Client: What surface does this minibinder cover on its target, a YopX protein domain-containing protein from Aliiroseovarius?

Consultant: It lies across strands and loops where hydrophobic patches sit among acidic side chains. The structures and binding effects discussed here are all computed predictions, not measurements.

Client: The target sequence is: MQVSLSKIINSSTFECSLGSFSAQLIGAKSYNVGDFFELDTTEVFERDLNLFQSVDEPGIIWDGERNWLTGILENILDRDTAILRIHDSQLLFEYSGSLVGFKDLPVSLMAMRLQLFPIEY

The starting binder is: QINYSKMSLKEIREIRKKRLIFWIASLEPPMSDEEIKEFLEDLAKRKGHKKEYYDDVLKEVQERRKQ

The first mutant carries Q1Y, R19L and Y54H. Binder Gln1 touches target Gln2, and binder Tyr54 has no lasting contact. Arg19, in the binder's first helix, forms salt bridges with target Glu38 and Asp40 and rests on Phe117. Is binding unchanged?

Consultant: No, it is predicted to fall. Leu19 touches target Phe117 and Tyr121 but cannot pair with the acids, a likely cost. The parent sequence, meaning the best design so far, stays the same.

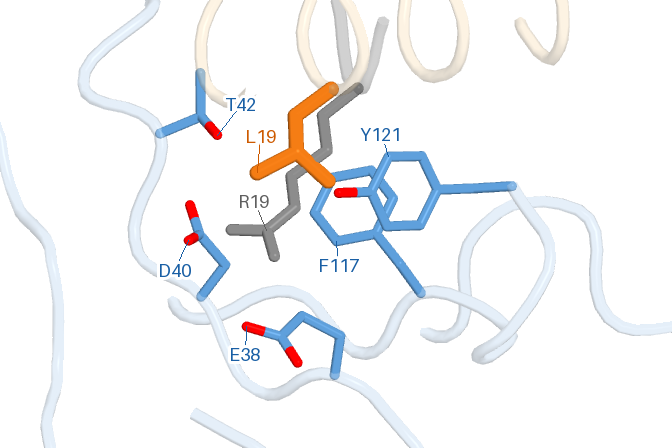
R19L is shown with target Glu38, Asp40, Phe117 and Tyr121, the old side chain in gray, the new in orange and target residues in blue. Dashes in these pictures mark polar contacts in a single prediction; only those that persist from model to model count as bonds in the text.

Client: Binder Phe22 lies against target Ile26, Gly27, Phe117, Pro118 and Tyr121, while Gly48, in a binder loop, has no steady partner. Would the F22L, G48P mutant bind less well?

Consultant: No, it is predicted to bind better, and both edits are carried forward. Leu22 keeps target Phe117 and Pro118, while binder Arg16, Leu20 and Trp23 gain contacts along target Thr41 to Glu43. The smaller side chain may let the helix settle differently, or proline may stiffen the loop.

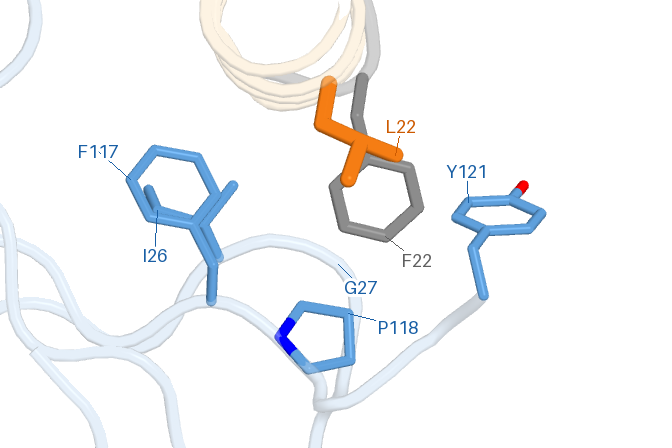
F22L is shown with target Ile26, Gly27, Phe117, Pro118 and Tyr121.

Client: Do L20A and S26N weaken or strengthen binding? In the binder's first helix, Leu20 touches target Glu43, and Ser26 touches target Ile26.

Consultant: They weaken it in the predictions. Asn26 still meets target Ile26, but Ala20 has no lasting contact, so alanine may be too short here.

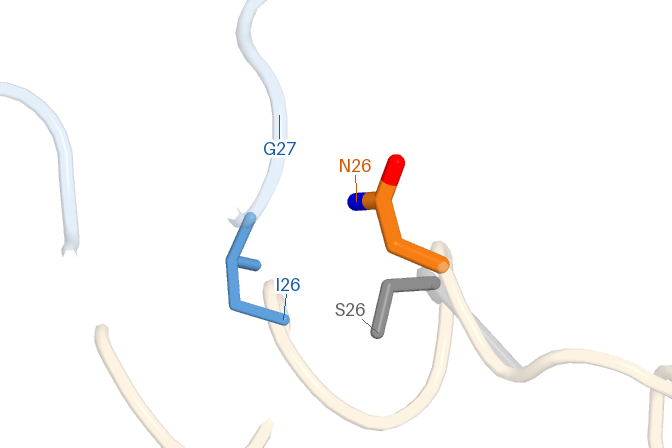
S26N is shown with target Ile26 and Gly27.

Client: Binder Arg16 pairs with target Asp40 and Glu94. In the binder's loop, Lys47 pairs with target Glu46 and Asp80, and Lys50 with that same aspartate. Do R16N, K47N and K50Y leave binding unchanged?

Consultant: No, computed binding drops sharply. Asn16 only grazes the target, while Asn47 and Tyr50 hydrogen-bond to target Asp80 and Glu94, respectively. Removing three positive charges opposite an acidic surface probably outweighs those bonds.

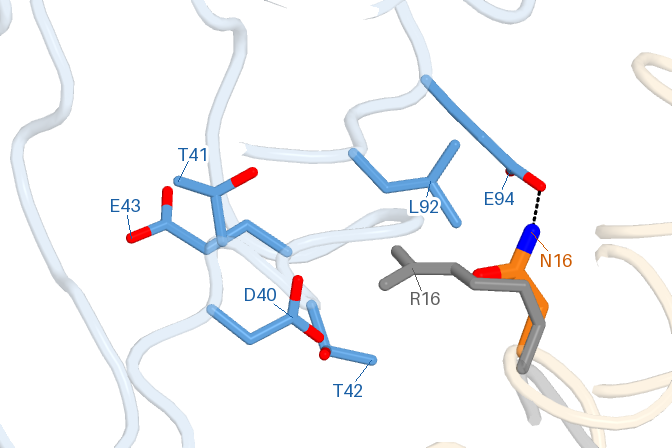
R16N is shown with target Asp40, Thr41, Leu92 and Glu94.

Client: Binder Lys18 has no steady partner, while Arg19 pairs with target Glu38 and Asp40. Would the K18Y, R19N mutant bind less well than the parent sequence?

Consultant: Yes, it is expected to bind less well. Tyr18 hydrogen-bonds to target Glu120, and Asn19 to both of arginine's former partners. Neutral hydrogen bonds may be a poor substitute for salt bridges on this patch.

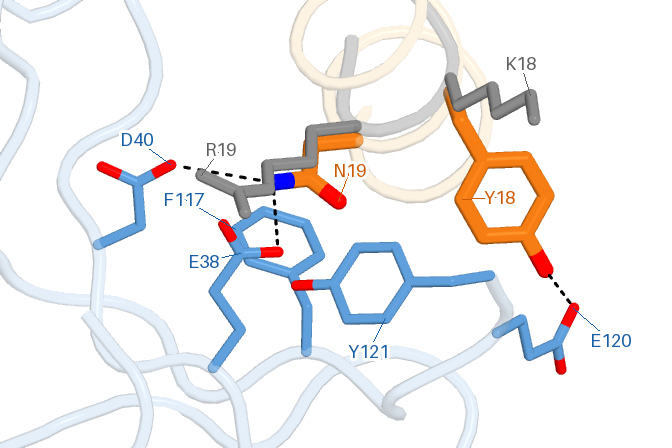
R19N and K18Y are shown with target Glu38, Asp40, Phe117 and Glu120.

Client: Do S26D and Y54S weaken or strengthen binding? Binder Ser26 meets target Ile26, and Tyr54, in the binder's third helix, now hydrogen-bonds to target Glu43.

Consultant: They weaken predicted binding. Asp26 gains a hydrogen bond to the backbone of target Gly27, but Ser54 loses touch with the target. The lost tyrosine contact or the added negative charge could be responsible.

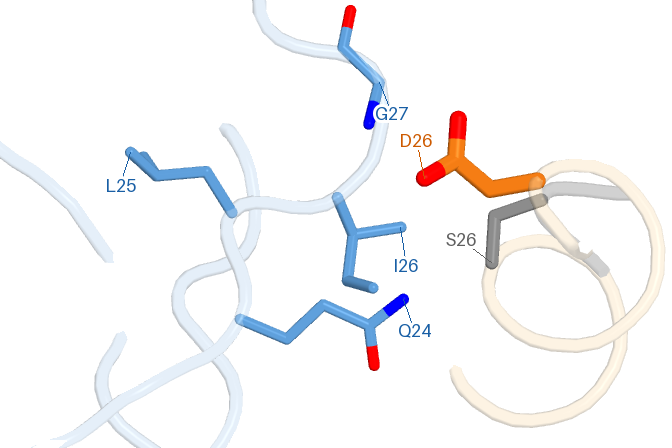
S26D is shown with target Gln24, Leu25, Ile26 and Gly27.

Client: Binder Tyr4 lies on target Ile83, Gln90 and Leu92, binder Arg19 holds its two acids, and binder Arg46 sits against the like-charged target Arg47. Do Y4R, R19E and R46P leave binding unchanged?

Consultant: No, predicted binding falls steeply, and the binder cannot be placed reliably enough to read its contacts. Plausibly, glutamate repels the acids, arginine suits the hydrophobic patch poorly, and proline disturbs the second helix.

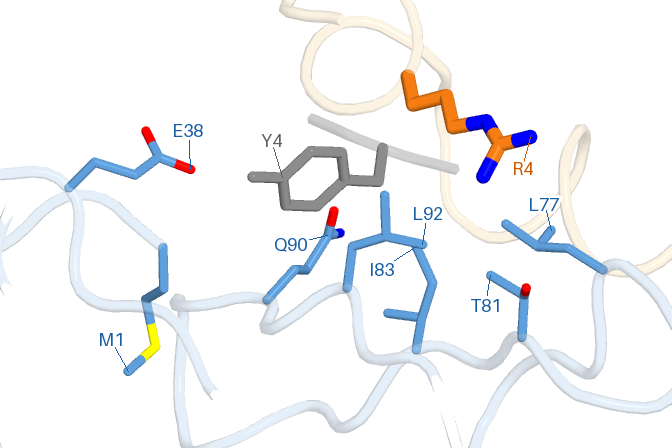
Y4R is shown with target Glu38, Ile83, Gln90 and Leu92.

Client: Would I12L, L20I and D56N make a poorer binder? Ile12 touches target Leu92, Leu20 touches target Glu43, and Asp56, in the third helix, has no regular partner.

Consultant: No, modelled binding improves, and all three edits join the parent sequence. Leu12 keeps target Leu92, Ile20 now meets target Val44 and Phe45, and binder Tyr4 gains target Glu38 and Leu91. Hydrophobic neighbours probably suit position 20 better than glutamate does, though no single edit can take the credit.

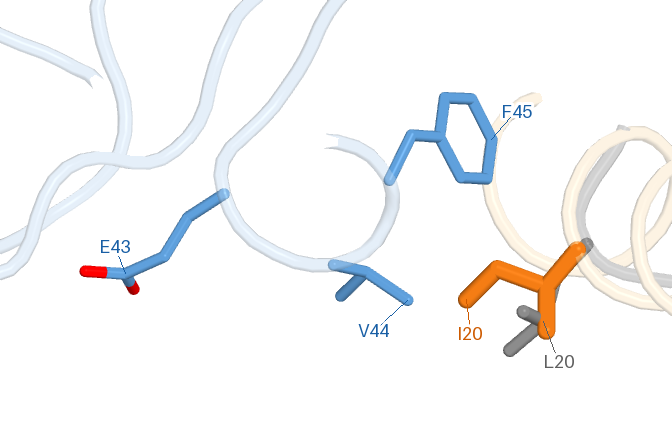
L20I is shown with target Glu43, Val44 and Phe45.

Client: Do E52D and Y53F weaken or strengthen binding? Both positions are in the binder's third helix, without lasting target contacts.

Consultant: Neither; predicted binding holds about steady, and the parent sequence is kept. The new side chains also stay off the target, which probably explains why these conservative edits matter little.

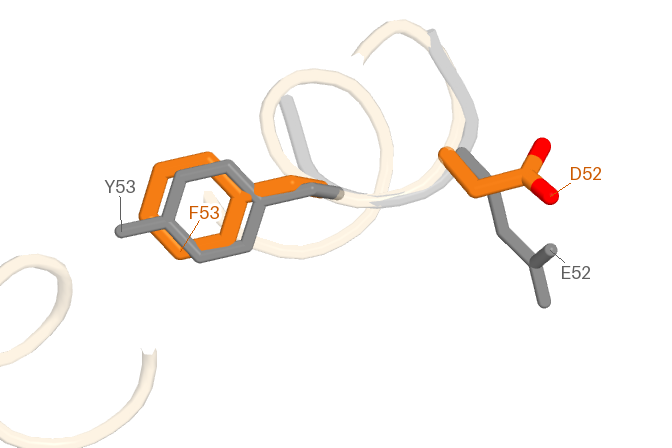
E52D and Y53F are shown, with no target residue close enough to draw.

Client: Binder Tyr4 hydrogen-bonds to target Glu38 and covers Ile83 and Gln90 to Leu92. Binder Leu27 brushes target Gln24, and binder Lys47 now pairs with target Glu43 and Asp80. Is binding unchanged by Y4L, L27T and K47Q?

Consultant: No, it is predicted to fall a long way. Leu4 keeps the backbone hydrogen bond to target Gln90 but loses Glu38 and Leu91, and Gln47 scarcely reaches target Asp80. Losing the tyrosine's reach and the lysine's charge may both matter.

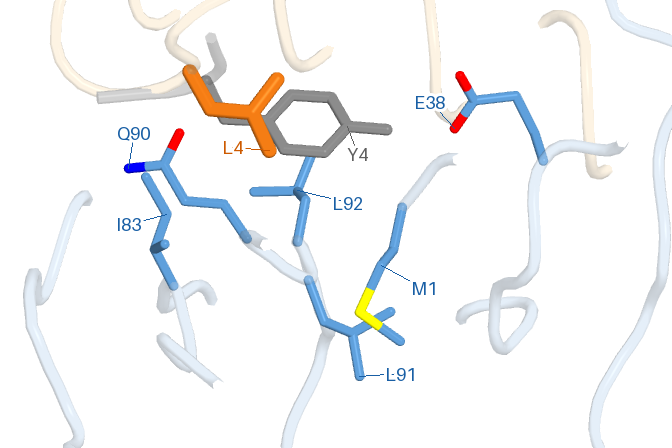
Y4L is shown with target Glu38, Ile83, Gln90, Leu91 and Leu92.

Client: Would the L12H, L22V, H49F mutant bind less well? Binder Leu12, Leu22 and His49 rest on target Leu92, Phe117 and Arg79, respectively.

Consultant: Yes, far less well in the predictions. Each new residue keeps the old partner, and His12 and Phe49 add others, so their contacts don't explain the drop. Polar histidine may sit poorly between target Leu77 and Leu92, and binder Asn3 and Tyr4 also lose hydrogen bonds.

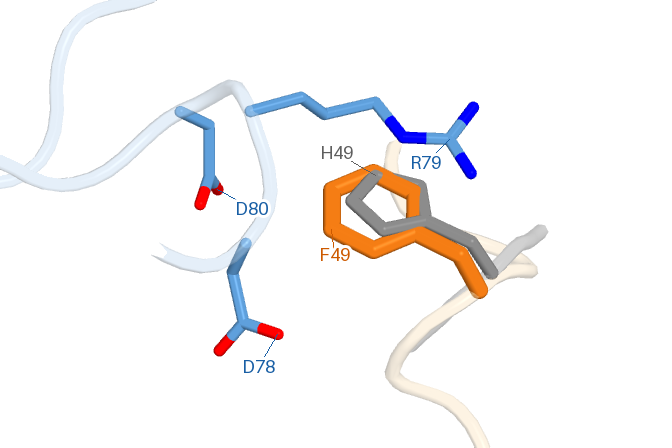
H49F is shown with target Asp78, Arg79 and Asp80.

Client: Do R16Q and R19K weaken or strengthen binding? Between them, these binder arginines pair with target Glu38, Asp40 and Glu94.

Consultant: They weaken computed binding. Lys19 preserves the salt bridges to target Glu38 and Asp40, whereas Gln16 only touches target Leu92. That points toward the lost charge at position 16, without showing that lysine is harmless at 19.

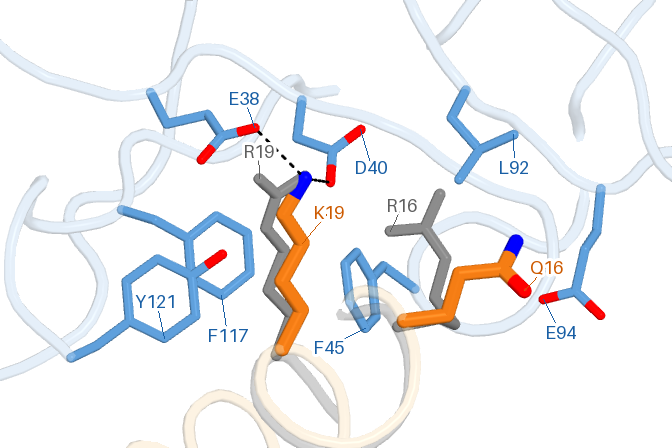
R19K and R16Q are shown with target Glu38, Asp40, Leu92, Glu94 and Phe117.

Client: Binder Leu27 skims target Gln24, and binder Lys50 pairs with target Asp80. Do L27M and K50E leave binding unchanged?

Consultant: No, it is expected to go down. Met27 remains peripheral, while Glu50 sits near target Asp78, Asp80 and Glu94. Attraction has probably turned into repulsion.

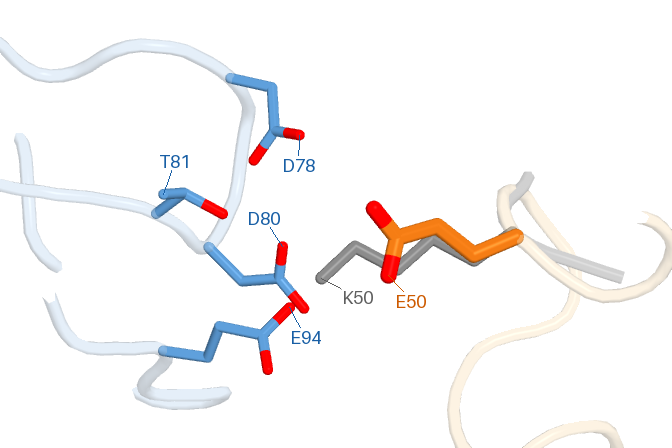
K50E is shown with target Asp78, Asp80, Thr81 and Glu94.

Client: Would L9K, H49Q and K50Y bind less well than the parent sequence? Binder Leu9, His49 and Lys50 meet target Asp78, Arg79 and Asp80, respectively.

Consultant: Yes, predicted binding is much weaker. Lys9 gains a salt bridge to target Asp78, but Gln49 hardly makes contact, and Tyr50 trades a salt bridge for a hydrogen bond. Binder Ile20 and Trp23 also lose aromatic partners, and the new charge apparently cannot compensate.

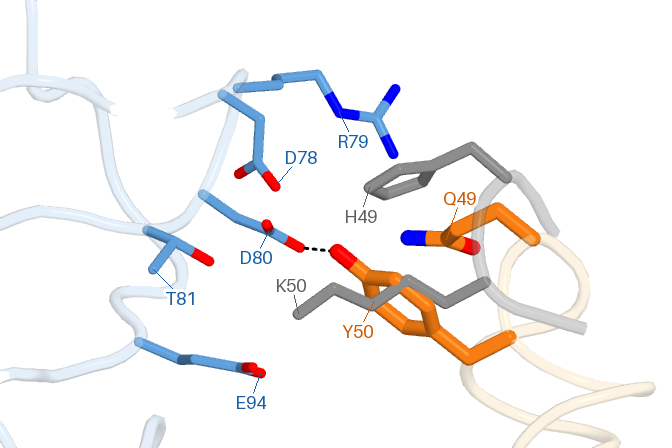
K50Y and H49Q are shown with target Asp78, Arg79 and Asp80.

Client: Do R16A, R19Q and K50E weaken or strengthen binding? The old residues together form salt bridges with target Glu38, Asp40, Asp80 and Glu94.

Consultant: They greatly weaken predicted binding, and no dependable arrangement of the complex emerges. Removing three positive charges and adding a negative one probably spoils the match to this acidic surface.

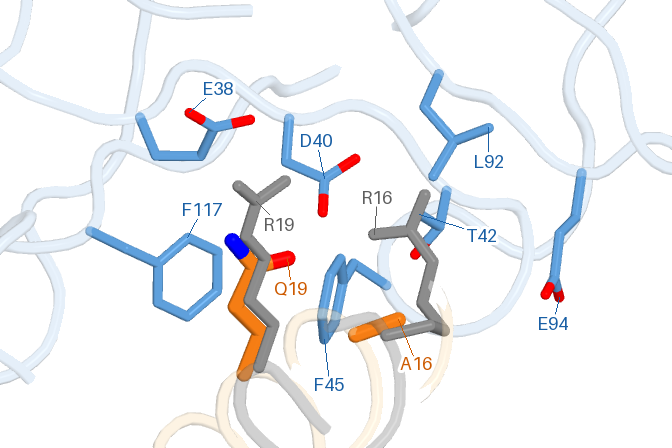
R19Q and R16A are shown with target Glu38, Asp40, Glu94 and Phe117.

Client: Do Q1N and R19E leave binding unchanged? Binder Gln1 touches target Gln2, and binder Arg19 pairs with target Glu38 and Asp40.

Consultant: No, modelled binding drops heavily. Asn1 loses its contact, Glu19 faces two like charges, and binder Arg16 loses its salt bridge to target Asp40. The charge reversal is the likelier cause.

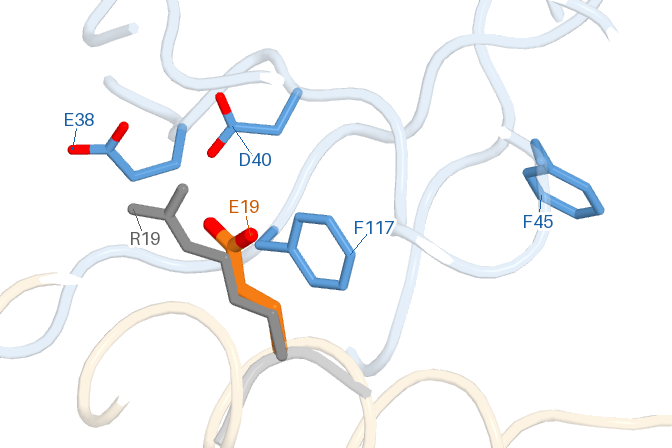
R19E is shown with target Glu38, Asp40, Phe45 and Phe117.

Client: Which design comes out best overall?

Consultant: The one carrying I12L, L20I, F22L, G48P and D56N. It is predicted to bind far better than the start, with a confidently modelled interface.

Its sequence is: QINYSKMSLKELREIRKKRIILWIASLEPPMSDEEIKEFLEDLAKRKPHKKEYYDNVLKEVQERRKQ

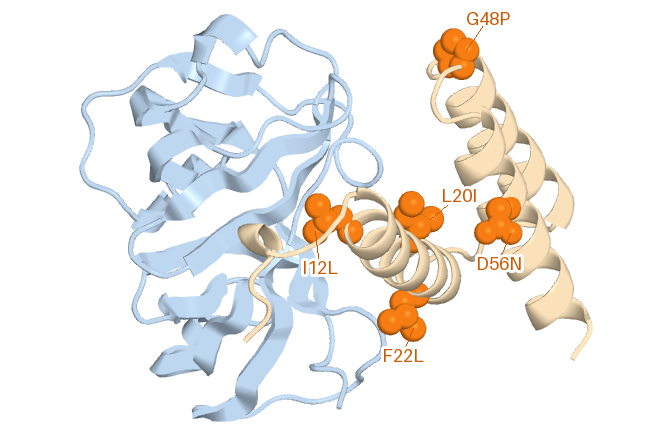
The whole final complex is shown with the target in pale blue, the binder in pale orange and side chains that differ from the start as orange spheres.

Client: What does this target want from a binder?

Consultant: The predictions favor positive side chains facing its acids: binder Arg16 and Arg19 against target Glu38, Asp40 and Glu94, and binder Lys47 and Lys50 around target Asp80. They also favor tyrosine at binder position 4, along target Gln90 to Leu92, and medium-sized hydrophobic residues in the first helix: Leu12 on target Leu92, Ile20 on target Val44 and Phe45, and Leu22 on target Phe117.

They disfavor neutralizing those positive charges, placing glutamate at 19 or 50, and shrinking position 20 to alanine. Every mutant combines several edits, so each preference for a single position remains an inference.